A minibinder against the C-terminal domain of COG4

This site posed the problem of covering a largely hydrophobic helical surface while accommodating the acidic side chains and exposed backbone around it. The target was the conserved oligomeric Golgi complex subunit 4 (COG4) C-terminal domain-containing protein from Mesangiospermae. All structures and binding changes here were computed, not measured.

Target sequence: MSNGFKKALNVGLEQLVGIVTHRIRAILDSVATVSYDLSEAEYAENEVNDPWVQRLLHAVETNTGWLQPLMTANKYDSFVHLVIDFIVKRLEVIMMQKRFSQLGGLQLDRDVSALVSHFSGMT

Starting minibinder, 69 residues: MSKANVKRFKKDLKGAKDFSPINKQFAYLYYFTARLKLKQFKKSDEYDEELAKEFEKKLKKIKKFIKSN

The binder engaged mainly through its second helix. Its Phe26, Leu29, Tyr30, Thr33 and Leu36 lay along a nonpolar track that included target Val88, Met95, Met96, Phe100, Leu108, Val112, Val116 and Phe119. On the flanks, binder Arg35 and Lys37 formed salt bridges with target Glu92 and Asp109, respectively.

1. The takeaway for p.Lys39Arg was that predicted binding improved. Late in the second helix, Lys39 had hydrogen-bonded to the backbone of target Met96. Arginine kept that bond and also reached the backbone of target Lys98, probably because its broad guanidinium group can span nearby carbonyls. The mutation was carried forward.

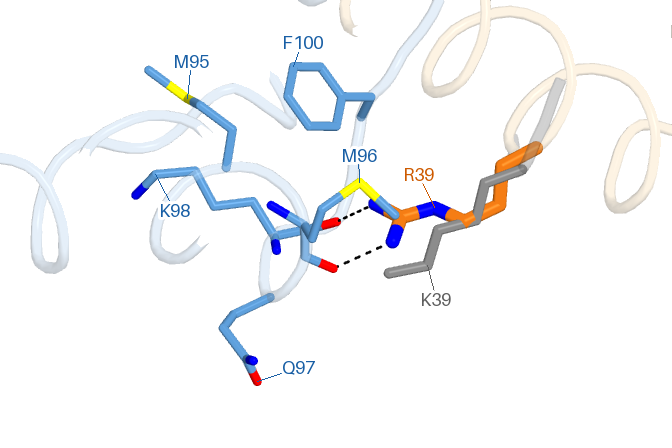
Close-up of p.Lys39Arg, with the old side chain in gray, the new one in orange and target residues, including Met96 and Lys98, in blue. In every panel, a dashed line is a polar contact in that particular model; the text counts only contacts that most of the models share.

2. Within the binder, p.Thr33Ala greatly decreased predicted affinity. Midway along the second helix, both threonine and alanine rested against target Leu108, although binder Lys37 lost a contact with target Gly105. Alanine may have filled the space less well, but the contacts hardly explained so large a drop.

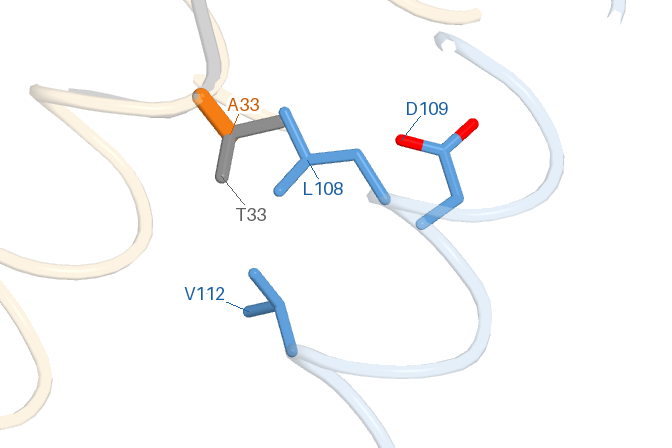
Close-up of p.Thr33Ala with target Leu108, Asp109 and Val112.

3. Relative to the best design so far, p.Asn5Phe made the modelled interaction weaker. Asn5, in the first helix, had only grazed target Gln102, and phenylalanine found no lasting partner. Leaving an aromatic ring unpaired may have been unfavorable, and a new salt bridge from binder Arg8 to target Asp109 did not compensate.

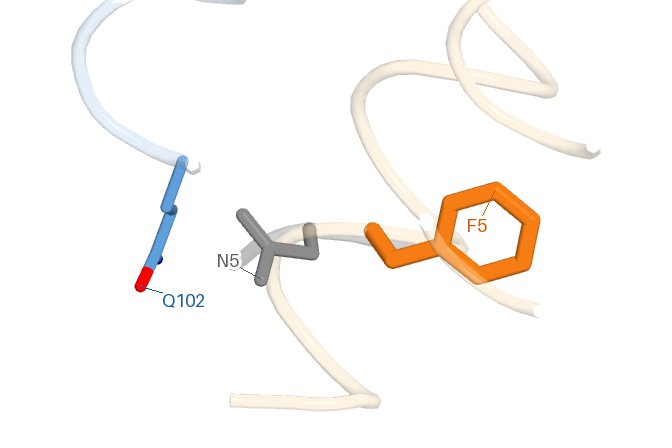
Close-up of p.Asn5Phe with target Gln102.

4. With p.Leu36Tyr in place, predicted binding was far weaker than for the best design so far. Leu36, on the second helix, had nestled among target Met95, Met96, Phe100 and Leu108, whereas the variant could not be placed reliably. A large ring with a polar hydroxyl plausibly fitted this hydrophobic pocket poorly.

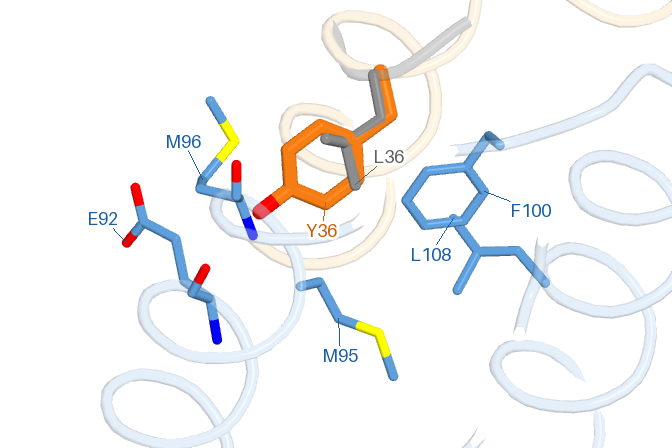
The p.Leu36Tyr variant laid onto the earlier design's pose, with target Met95, Met96, Phe100 and Leu108.

5. Given p.Arg39Tyr, the model expected sharply diminished binding. Arginine's hydrogen bonds to the backbone of target Met96 and Lys98 disappeared, and tyrosine made no persistent contact. Binder Arg35 also came away from target Met96. Together with the lysine result, this suggested that position 39 needed a long, flexible hydrogen-bond donor.

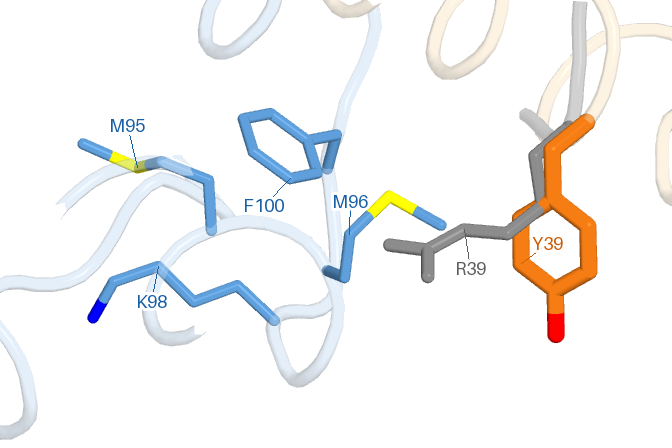
Close-up of p.Arg39Tyr with target Met96, Lys98 and Phe100.

6. For p.Leu29Pro, the prediction was that binding deteriorated badly. Leu29 had leaned on target Val88, and the proline variant had no dependable bound arrangement. Proline lacks the amide hydrogen that helical bonding requires, so it probably distorted the second helix as well as removing hydrophobic bulk.

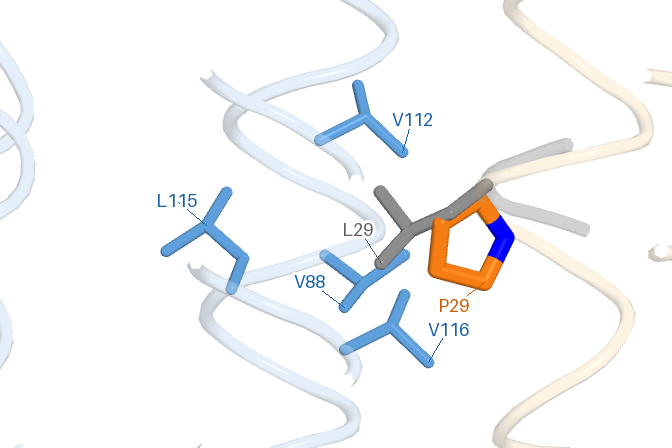
Close-up of p.Leu29Pro with target Val88, Val112, Leu115 and Val116.

7. In the second helix, p.Lys37Arg greatly lowered computed affinity. Lysine had lain against target Gly105 while pairing with target Asp109. Arginine preserved the salt bridge but lost the glycine contact. Charge alone seemed insufficient, and the slimmer lysine may have fitted the target helix better.

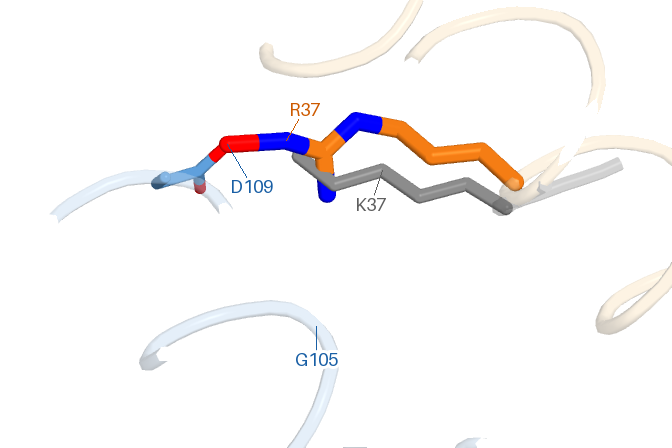
Close-up of p.Lys37Arg with target Gly105 and Asp109.

8. Compared with the best design so far, p.Phe32Leu made the predicted interaction stronger. Phe32, on the second helix, had been touching target Glu92, and leucine reached target Met96 as well. Binder Tyr28 now packed against and hydrogen-bonded to target Glu92, while binder Asn23 bonded to target His81. The smaller side chain perhaps let the helix settle closer. Leu32 was carried forward alongside Arg39.

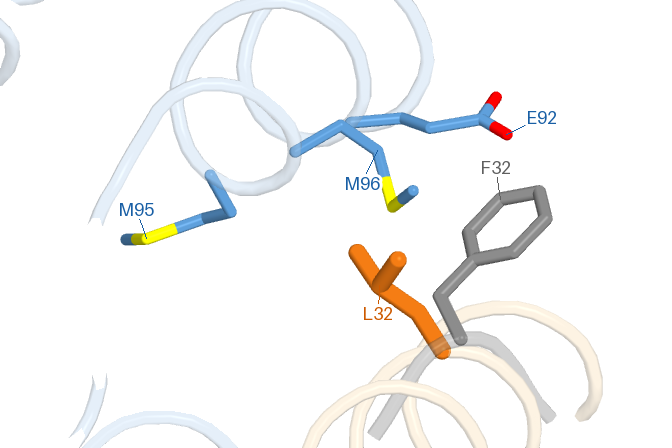
Close-up of p.Phe32Leu with target Glu92, Met95 and Met96.

9. With p.Asn23Met in place, modelled binding was much weaker. Asn23, in the loop before the second helix, had hydrogen-bonded to target His81, which methionine is ill equipped to do. The variant's placement was uncertain, so the cause could have been that missing bond or a change in loop shape.

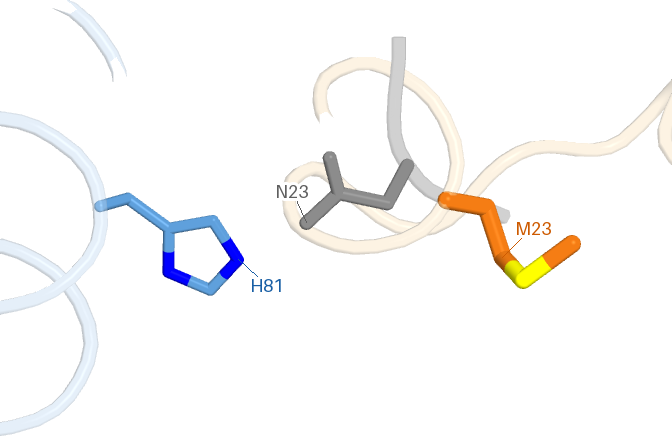
Close-up of p.Asn23Met with target His81.

10. Given p.Lys37Arg, now in the Leu32 background, the model expected diminished binding. Arginine again held target Asp109 and let go of target Gly105, while binder Asn5 gained a hydrogen bond to target Gln102. The penalty was milder than before, but lysine was preferred in both backgrounds.

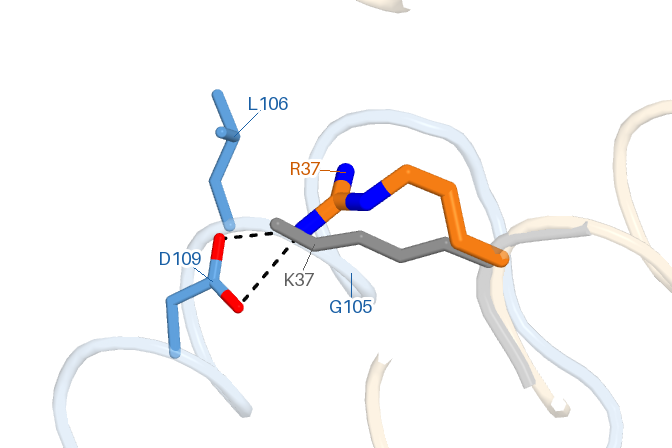
Close-up of p.Lys37Arg with target Gly105, Leu106 and Asp109.

11. The upshot of p.Leu36Phe was that predicted binding deteriorated. Phenylalanine touched target Met95, Met96 and Phe100, just as leucine had. However, binder Leu32 lost target Met96, and binder Asn23 lost its bond to target His81. A ring seemed to crowd this pocket, though less severely without tyrosine's hydroxyl.

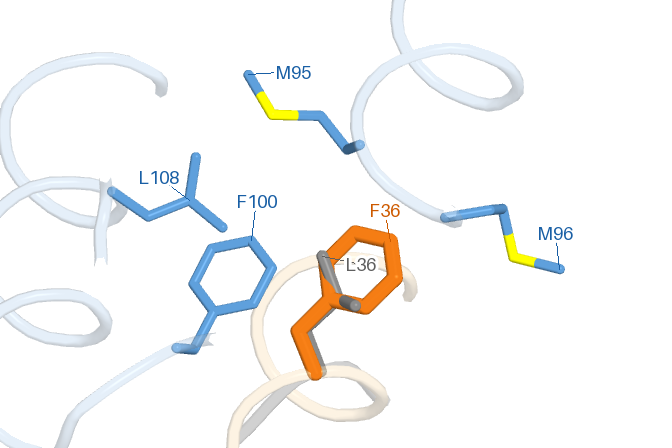
Close-up of p.Leu36Phe with target Met95, Met96, Phe100 and Leu108.

12. Within the binder, p.Lys37His cut predicted affinity steeply. Histidine retained lysine's contact with target Gly105 but gave up the salt bridge to target Asp109, the reverse of arginine's behavior. Being shorter and mostly neutral, it was presumably a poor partner for the carboxylate.

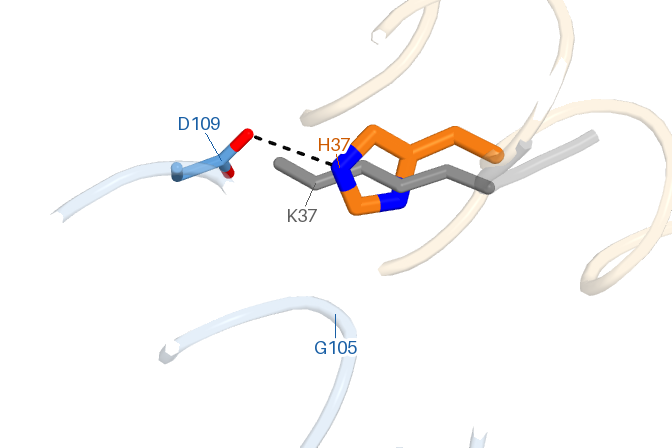
Close-up of p.Lys37His with target Gly105 and Asp109.

13. Relative to the best design so far, p.Phe26Leu left the computed interaction about as strong. Early in the second helix, leucine covered target Val116, Phe119 and Ser120 as phenylalanine had, suggesting that the ring was dispensable. Elsewhere, some contacts were gained and others lost, including that of binder Lys37 with target Gly105. The mutation was not kept.

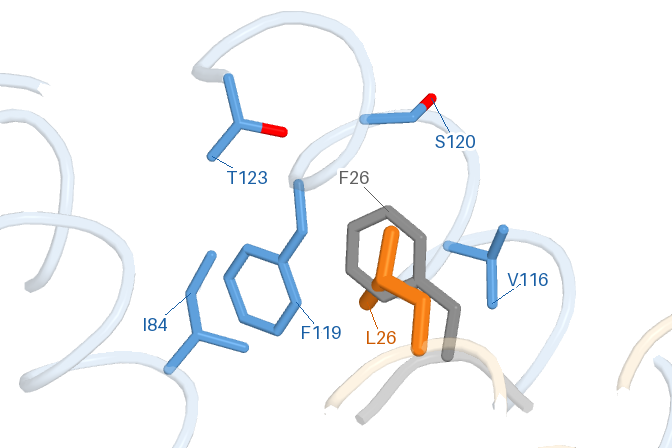
Close-up of p.Phe26Leu with target Val116, Phe119 and Ser120.

14. With p.Phe26Asn in place, predicted binding was about the same as for the best design so far. Asparagine lost target Phe119 but still touched target Val116, hydrogen-bonding to its backbone and to target Ser120. Polar bonds apparently made up for reduced packing. Binder Lys37 again left target Gly105 at no net cost, so that contact alone could not readily explain the preference for lysine over arginine. The binder retained Phe26.

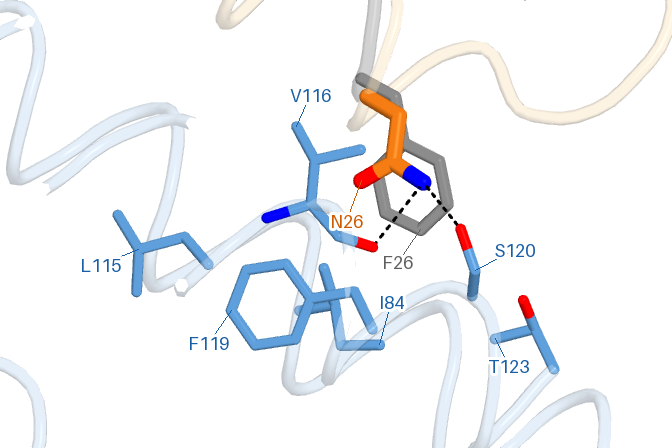
Close-up of p.Phe26Asn with target Val116, Phe119 and Ser120.

15. Given p.Leu32Tyr, the model expected greatly reduced binding. Tyrosine stayed against target Glu92 but exchanged target Met96 for Val88, and binder Tyr28 lost both its packing and its hydrogen bond with target Glu92. Those Tyr28 contacts had also been absent with phenylalanine at position 32, suggesting that a ring there obstructed its neighbor one turn away.

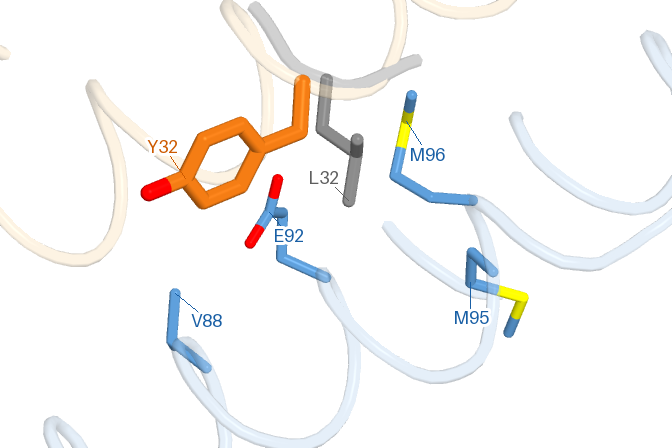
Close-up of p.Leu32Tyr with target Val88, Glu92 and Met96.

16. The takeaway for p.Phe19Met was that predicted binding declined. Phe19 had reached from the first helix to target Val116, whereas methionine did not stay in touch with the target. The rigid ring probably covered the valine more dependably than a flexible chain could.

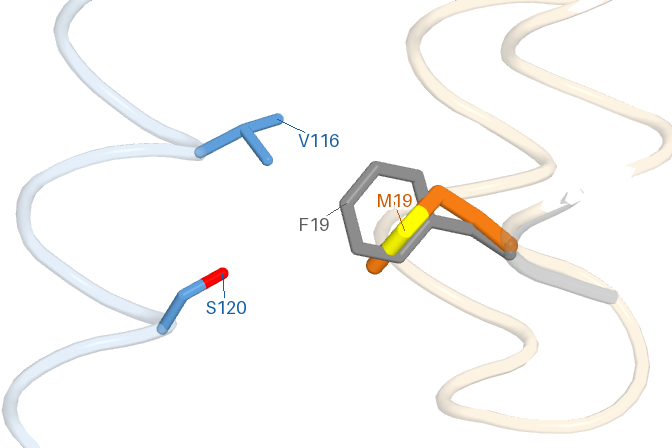
Close-up of p.Phe19Met with target Val116 and Ser120.

The best design overall was that of trial 8, carrying p.Phe32Leu/p.Lys39Arg. It was predicted to bind far better than the starting design, and its interface was modelled with confidence.

Final sequence: MSKANVKRFKKDLKGAKDFSPINKQFAYLYYLTARLKLRQFKKSDEYDEELAKEFEKKLKKIKKFIKSN

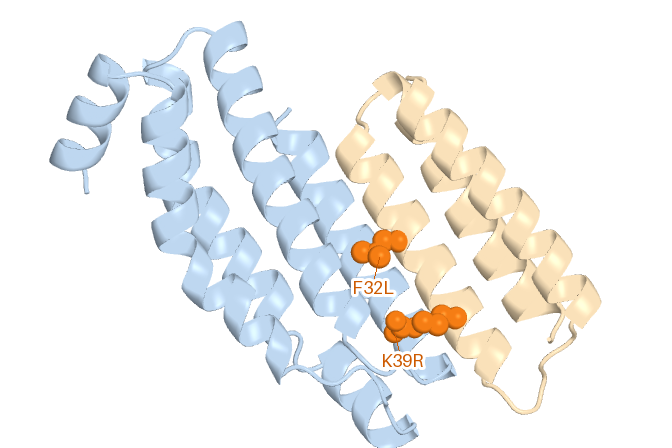
The whole final complex, with the target in pale blue, the binder in pale orange and the side chains changed by p.Phe32Leu/p.Lys39Arg as orange spheres.

Against this target, the predictions favored an unbroken helix with closely fitting side chains along the hydrophobic track. In the binder, that meant Leu29 against target Val88, threonine rather than alanine at 33 against target Leu108, and leucines at 32 and 36 around target Met96. Binder Phe19 added cover over target Val116, while position 26 accepted phenylalanine, leucine or asparagine about equally.

Around that core, the predictions favored specific polar partners: binder Arg39 for the backbone of target Met96 and Lys98, binder Lys37 for target Asp109, and binder Asn23 near target His81. Binder Tyr28 and Arg35 engaged target Glu92, though neither was varied. The binder substitutions to avoid, on these predictions, were aromatic rings at 5, 32, 36 and 39, proline at 29, methionine at 19 or 23, and arginine or histidine at 37.